# Shaping a minibinder against a clostridial phosphotransferase

The target was the lichenan-specific phosphotransferase enzyme IIB component from Clostridium.

Target sequence: MVKIILFCGAGISSSILATRMREAARKMHIELSVEAYPENGFEKYLNDADAVLLGPQIRYLHDKLKKICMEKRIPVDIISNTDYGMMKAENILNLVLRLIDNNKENHI

Starting minibinder: SLNLSEAEMERLIDEILDEAVRRAREANGGGPFSEAAAETVLDMLGTIEDHVVEARALDAFIERYLLQ

Here is the predicted structure of the unmutated complex.
Amino acid sequence: MVKIILFCGAGISSSILATRMREAARKMHIELSVEAYPENGFEKYLNDADAVLLGPQIRYLHDKLKKICMEKRIPVDIISNTDYGMMKAENILNLVLRLIDNNKENHI
Amino acid sequence: SLNLSEAEMERLIDEILDEAVRRAREANGGGPFSEAAAETVLDMLGTIEDHVVEARALDAFIERYLLQ
Repeated sequence: MVKIILFCGAGISSSILATRMREAARKMHIELSVEAYPENGFEKYLNDADAVLLGPQIRYLHDKLKKICMEKRIPVDIISNTDYGMMKAENILNLVLRLIDNNKENHI
Repeated sequence: SLNLSEAEMERLIDEILDEAVRRAREANGGGPFSEAAAETVLDMLGTIEDHVVEARALDAFIERYLLQ
């Protein structure tokens, strides 16, 4: 099972995106767990995560959150405005799968 | 961030979105609001330097134009 943690600001859009990502994974025959949280309390959600995705609303926190994720060896990346706003769940799922694969190879 | 009241911020966001949508429609043929125009707006919002203004504009755009 691939476990993804999605952090964005607030609002219903992250819950909708998480639902669409689960639907896209099902069609691709990938067992996916994706949970969306606000960024407060960030560290407590990282155990067991295969990757972290940041919503564009909180991209300004990327350097801070990446440092925390690197200490736990969890890959992290930012979702683009276009992918997030248009809810391009397959694009985002492909991004996170590449992120996980690159992390396993220790390739940046 | 800017030192704006909530009302001033909301007016700024309205002005940003009105202008971005207008420009995006023109760049995409001038017709009804299309998916291509929406993607153009999203790209334009990504150029905003102030992170609070960008986040507010993005959320407002999604709520008003994309999640209907």

Every structure described here, and every gain, loss or tie, was computed rather than measured.

## The contacts along helices 2 and 3

The first candidate combined E39D, H51A and E54Q. In the binder's second helix, Glu39 had rested against target Thr82 and Met86 and formed a salt bridge with Lys88. In its third, His51 had touched target Tyr60, and Glu54 had paired with target Arg59. Predicted binding was far weaker. The model could not place this binder reliably; shortening one acid, neutralizing another and removing a ring may each have contributed.

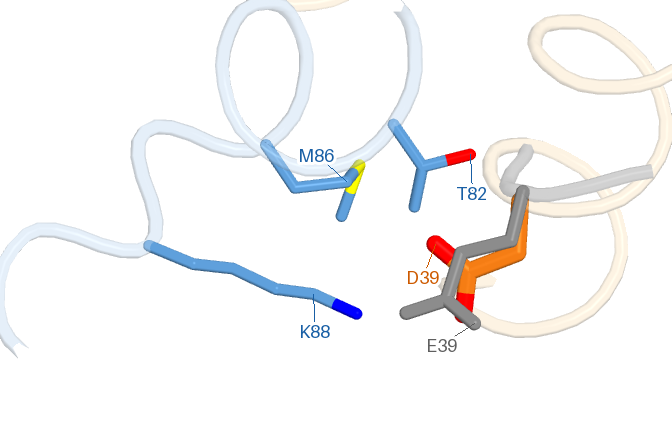
E39D beside target Thr82, Met86 and Lys88, with the old side chain in gray, the new one in orange and target residues in blue. The close-ups each come from a single predicted structure, whose polar contacts are dashed; the discussion ignores those that don't recur across predictions.

Next came L45E, G46A and D59L. Binder Leu45 and Gly46, in helix 2, had only grazed target Asn81, while Asp59, in helix 3, had hydrogen-bonded to target Gln57. This candidate was much less likely to bind, by the model, and had no dependable pose. A leucine side chain cannot make that hydrogen bond, though the other substitutions could also have been responsible.

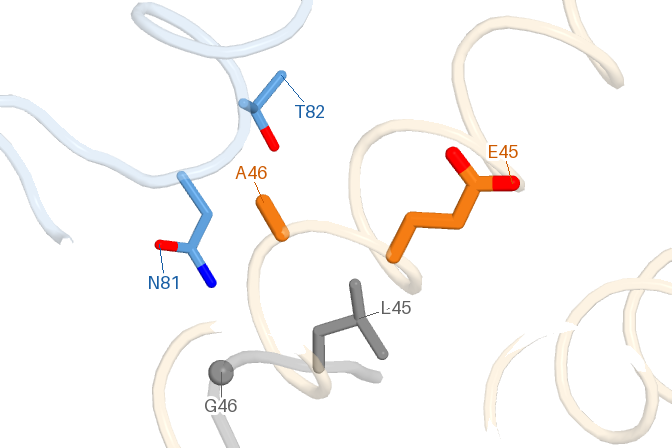
G46A and L45E near target Asn81 and Thr82, with the variant laid onto the earlier design's pose.

L42Y changed a helix 2 leucine that had nestled among target Asn81, Thr82, Gly85 and Met86, with a backbone hydrogen bond to Asn81. It was predicted to impair binding severely. No convincing complex emerged, perhaps because a long, rigid tyrosine could not fit where the helix lay so close to the target.

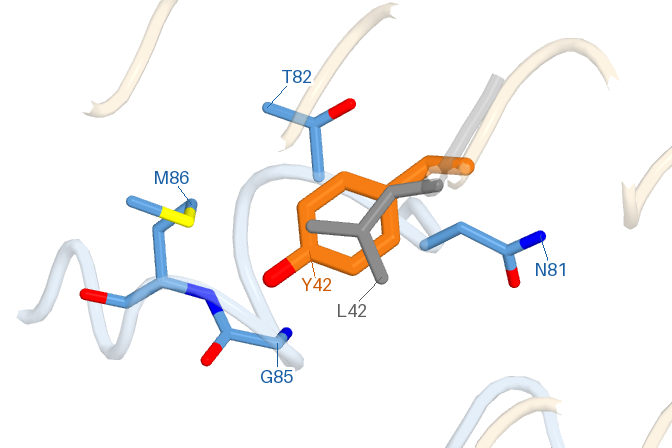
L42Y at target Asn81, Thr82, Gly85 and Met86, with the variant laid onto the earlier design's pose.

Another candidate changed the same leucine through L42S and added A55Q and L67V. Binder Ala55 had sat against target Gln57, and Leu67, in the tail, against target Ile16. It was predicted to bind far worse, and its placement was uncertain. Serine and valine offer less nonpolar surface, and glutamine needs more room than alanine, but their effects could not be separated. The starting sequence remained the best design so far.

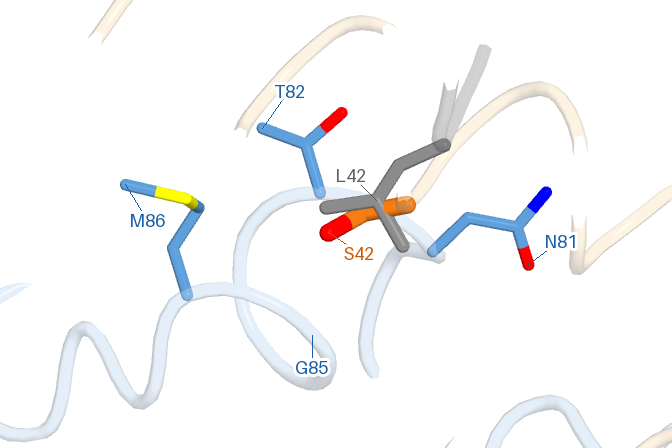
L42S beside target Asn81, Thr82, Gly85 and Met86.

## Helix 3 and the target's Pro56 to Tyr60 stretch

E54F replaced the binder glutamate that had formed a salt bridge with target Arg59. Predicted binding was much stronger, and this became the best design so far. Phe54 lay against target Pro56, Gln57, Arg59 and Asn81. Elsewhere, the backbone of binder Gly46 gained a hydrogen bond to target Arg59, and binder Leu67 reached target Ile12. A flat ring covering proline and the carbon-rich parts of polar side chains was probably worth more than an exposed charge pair.

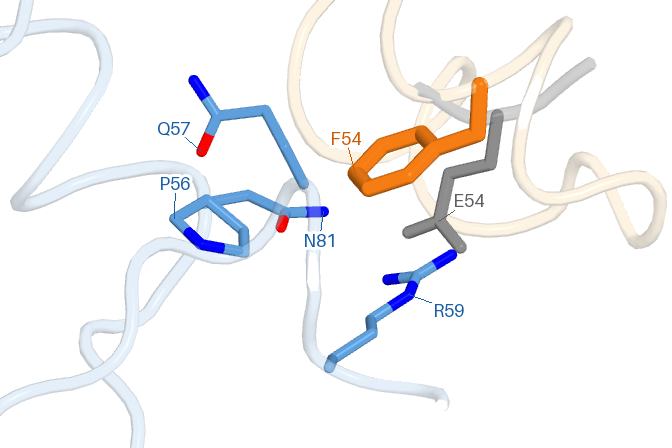
E54F among target Pro56, Gln57, Arg59 and Asn81.

With Phe54 in place, H51F exchanged the binder histidine lying against target Tyr60. The substitution was expected to hurt and was dropped. Phenylalanine still touched Tyr60, so the contacts did not explain the loss.

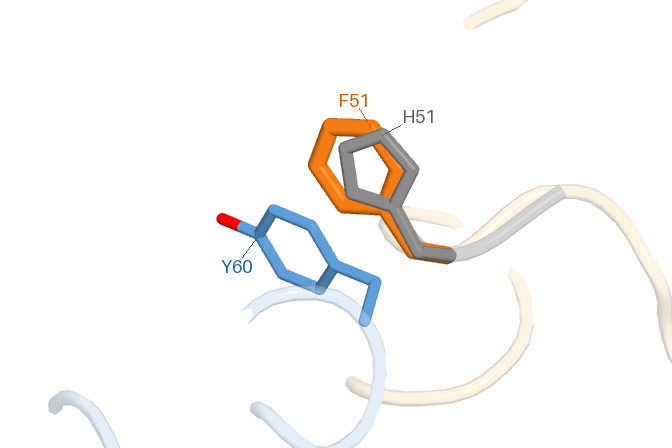
H51F next to target Tyr60.

F54L put leucine in place of the ring spanning target Pro56, Gln57, Arg59 and Asn81. By the model, the candidate was far less likely to bind. Leu54 only brushed Pro56, Arg59 and Asn81, although binder Leu42 and Asp43 picked up contacts with target Thr82. Being hydrophobic was apparently not enough without the ring's reach and flat face.

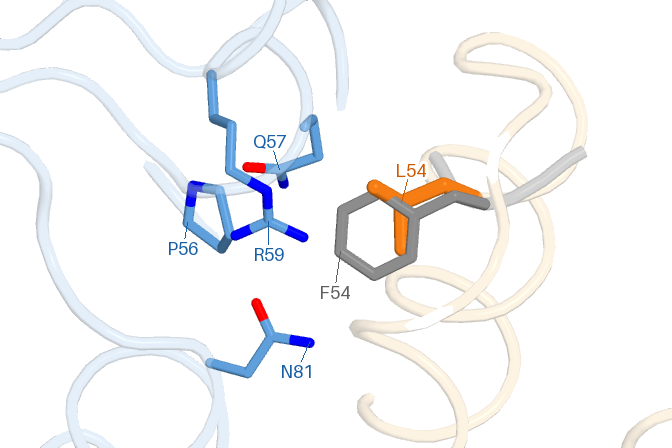
F54L with target Pro56, Gln57, Arg59 and Asn81.

## Helices 1 and 2 and the Met86 surface

A20T, E39R and L42F arrived together. Binder Ala20, in helix 1, had made no steady target contact. Glu39 had touched target Thr82 and Met86 and paired with Lys88, while Leu42 had met target Gly85 and Met86 and bonded to Asn81 through its backbone. The set was predicted to impair binding greatly.

Thr20 stayed clear of the target, and Arg39 barely reached Thr82. Phe42 occupied the leucine's patch without the hydrogen bond. Binder Glu35 took over the pairing with Lys88, but Ala38, Phe54 and Leu67 each lost some contact. A positive charge near lysine and extra bulk at position 42 were both plausible causes.

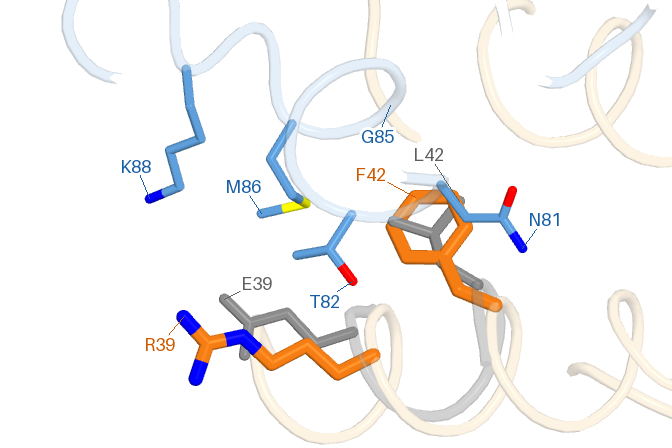
L42F and E39R near target Asn81, Thr82, Gly85, Met86 and Lys88.

M9L altered a helix 1 methionine with no lasting target contact. Predicted binding was essentially unchanged, and Met9 was kept. Leucine did not engage the target either, as suited a conservative swap away from the interface.

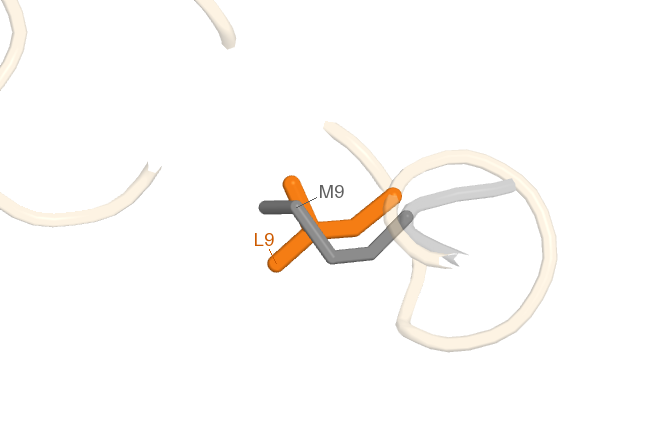
M9L, with no target residue close enough to be drawn.

## Position 58 and the tail

L58H changed a leucine one helical turn beyond binder Phe54, where it had leaned on target Pro56 and Gln57. The candidate was predicted to bind worse. His58 touched target Pro56 and Tyr84, but both it and Phe54 lost Gln57, while binder Leu42 gained target Thr82. A polar ring may have been a poor match for a spot that leucine had covered with hydrocarbon.

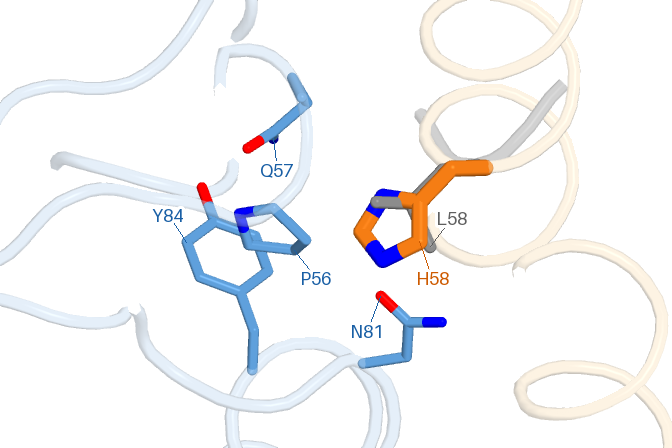
L58H among target Pro56, Gln57, Asn81 and Tyr84.

In the binder's tail, L67F enlarged a residue that had reached target Ile12, Ile16 and Met87. This was expected to hurt, and leucine stayed. Phe67 retained only Ile16. Binder Glu35 and Ile62 found new partners, but Leu42 lost its hydrogen bond to target Asn81 and Leu66 left target Gly85, suggesting that the ring had shifted the binder's seating.

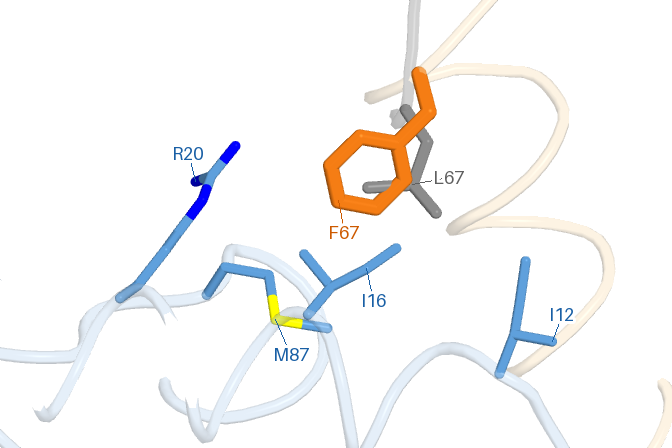
L67F near target Ile12, Ile16, Arg20 and Met87.

The following candidate carried L2P, D43E and L58F. Binder Leu2, in the opening loop, had no regular target partner; Asp43 had skimmed target Thr82; and Leu58 had rested on target Pro56 and Gln57. Together they were predicted to improve binding, and all three joined Phe54 in the best design so far.

Pro2 stayed off the interface, while Glu43 and its neighbor Leu42 settled against Thr82. Phe58 kept the leucine's partners and added target Asn81 and Tyr84. The longer acid and broader ring may both have filled gaps, but no substitution could take the credit alone.

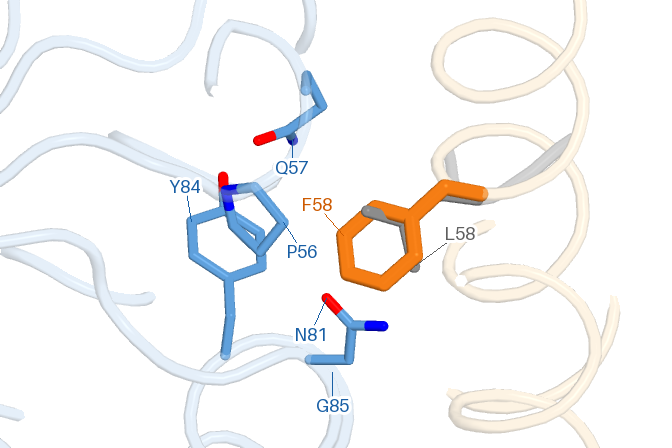
L58F with target Pro56, Gln57, Asn81, Tyr84 and Gly85.

## Around the target's Asn81 to Met86 helix

L42H, F58L and E63Q were then made together. Binder Leu42 had covered target Asn81, Thr82, Gly85 and Met86; Phe58 had spanned target Pro56, Gln57, Asn81 and Tyr84; and Glu63 had grazed target Gly11 and Ile12. Predicted binding was far weaker.

His42 lost Thr82 and the backbone bond to Asn81, Leu58 held only Gln57 and Tyr84, and Gln63 barely met Ile12. Hydrogen bonds from binder Ile48 to target Arg59 and from binder Asp59 to target Gln57 also disappeared. Changing two central hydrophobic residues at once probably loosened the fit.

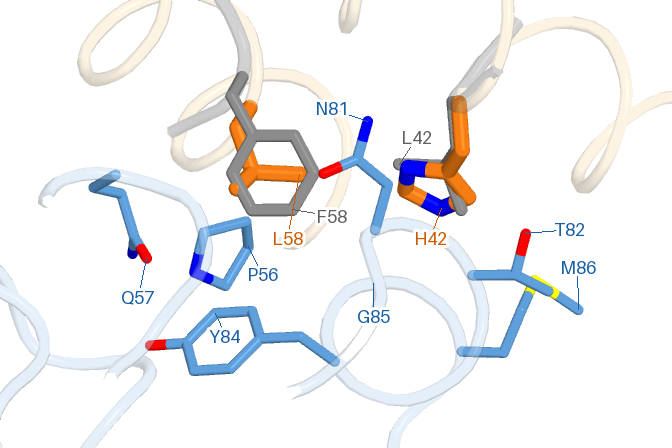
L42H and F58L beside target Pro56, Gln57, Asn81, Thr82, Tyr84, Gly85 and Met86.

Another trio was A38T, F54L and L66Y. Binder Ala38 had touched target Met86, Phe54 had covered target Pro56, Gln57 and Arg59, and Leu66 had lain on target Gly85 and Met86. The candidate was predicted to bind much worse.

Thr38 and Tyr66 both touched Met86, but Tyr66 missed Gly85, and Leu54 kept only Gln57. Despite some new contacts, the binder's backbone bonds to target Asn81 and Arg59 were lost. F54L had already been costly alone, so this result said little about the other two substitutions.

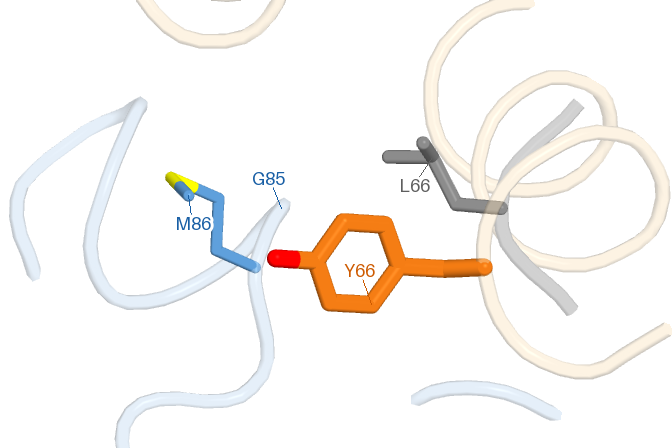
L66Y beside target Gly85 and Met86.

## The patch at Pro56, Gln57 and Arg59

F54H offered a smaller, more polar ring where binder Phe54 had covered target Pro56, Gln57 and Arg59. It was less likely to bind, by the model. His54 kept Pro56 and Arg59 but lost Gln57, so its flat shape seemed to replace phenylalanine only in part.

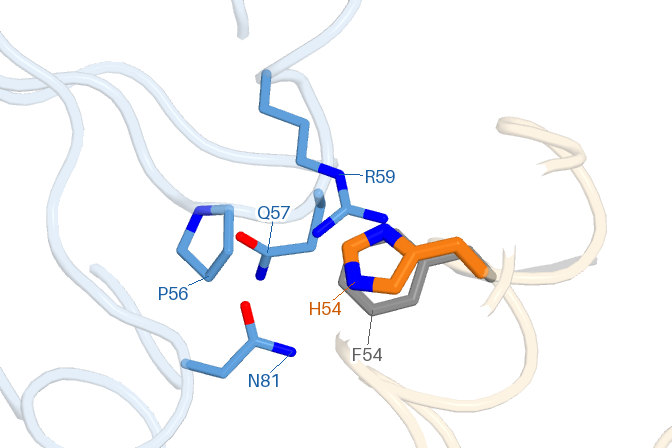
F54H with target Pro56, Gln57, Arg59 and Asn81.

F54W put a larger ring system on the same patch. It was expected to hurt badly, and Phe54 stayed. Trp54 touched target Pro56, Gln57 and Asn81 but not Arg59. Binder Glu39 ceded target Lys88 to Glu35, and Leu42 lost target Thr82 and its bond to Asn81. The extra bulk may have pushed helix 2 out of position.

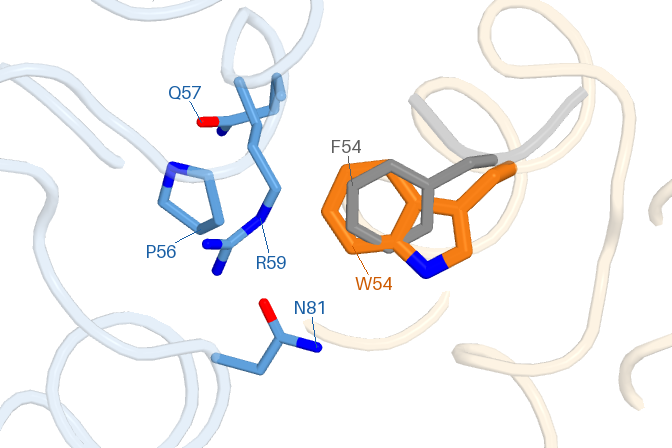
F54W among target Pro56, Gln57, Arg59 and Asn81.

## Helix 2 and the C-terminal end

L42M, E63L and L67V formed the next candidate. Binder Leu42 had sat in its patch from target Asn81 to Met86, Glu63 had brushed target Gly11 and Ile12, and Leu67 had rested on target Ile12 and Ile16. The combination was predicted to impair binding.

Met42 lost Gly85 and the backbone hydrogen bond, Leu63 only grazed the isoleucines, and Val67 traded Ile12 for target Met87. Binder Glu35 and Asp59 gained polar contacts, but Ala38 and Glu39 came away from Met86. All the new side chains were hydrophobic, so shape may have been the problem.

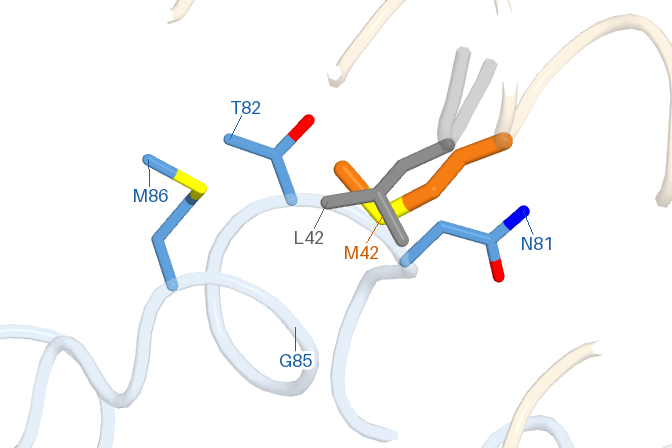
L42M beside target Asn81, Thr82, Gly85 and Met86.

E35Q removed the charge from a helix 2 residue lying against target Met86. Predicted binding was about the same, and Glu35 was retained. Glutamine made the same contact, which suggested that this position did not depend on charge.

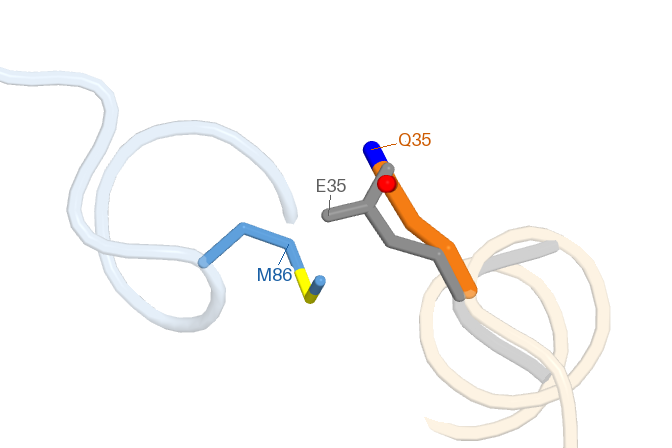
E35Q next to target Met86.

## The whole interface

The best design overall carried L2P, D43E, E54F and L58F. It was predicted to bind far better than the starting design, with a confidently modelled interface.

Final sequence: SPNLSEAEMERLIDEILDEAVRRAREANGGGPFSEAAAETVLEMLGTIEDHVVFARAFDAFIERYLLQ

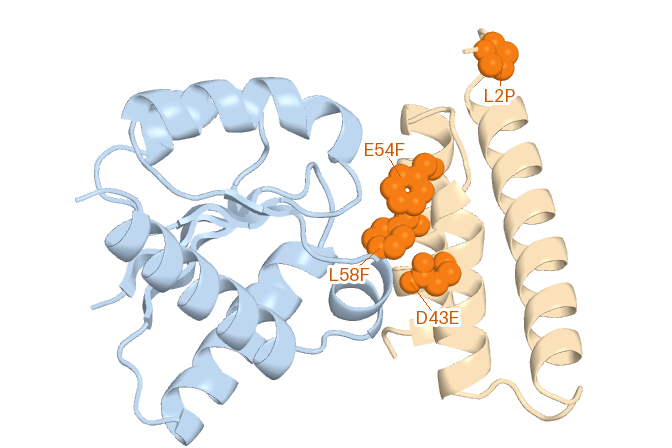
The final complex, with the target in pale blue, the binder in pale orange and side chains that differ from the start as orange spheres.

## What this target wants

The predictions most clearly favored phenylalanine at binder position 54, lying across target Pro56, Gln57 and Arg59. Glutamate, leucine and tryptophan were much poorer there, and histidine also fell short. Phe58 extended that nonpolar surface toward target Asn81 and Tyr84, though it was only introduced alongside other substitutions. Histidine at 58 was disfavored.

On helix 2, the predictions favored leucine at 42, fitted against target Asn81 to Met86 with its backbone bonded to Asn81. Every candidate that replaced it had weaker predicted binding, although only tyrosine was tested alone. Binder Ala38, Ile62 and Leu66 supplied more nonpolar contact with that target helix, and Leu67 covered target Ile12 and Ile16.

Around this core, the favored design kept Glu39 paired with target Lys88, Glu43 against Thr82, Asp59 bonded to Gln57 and His51 against Tyr60. The backbones of binder Gly46 and Ile48 held target Arg59. Positions 9 and 35 tolerated conservative swaps.

Above all, the predictions argued against adding bulk or hydrophobicity indiscriminately. Tyrosine at 42, tryptophan at 54 and phenylalanine at 51 or 67 each weakened modelled binding, while the favored side chains appeared to cover their patch and leave neighboring contacts intact.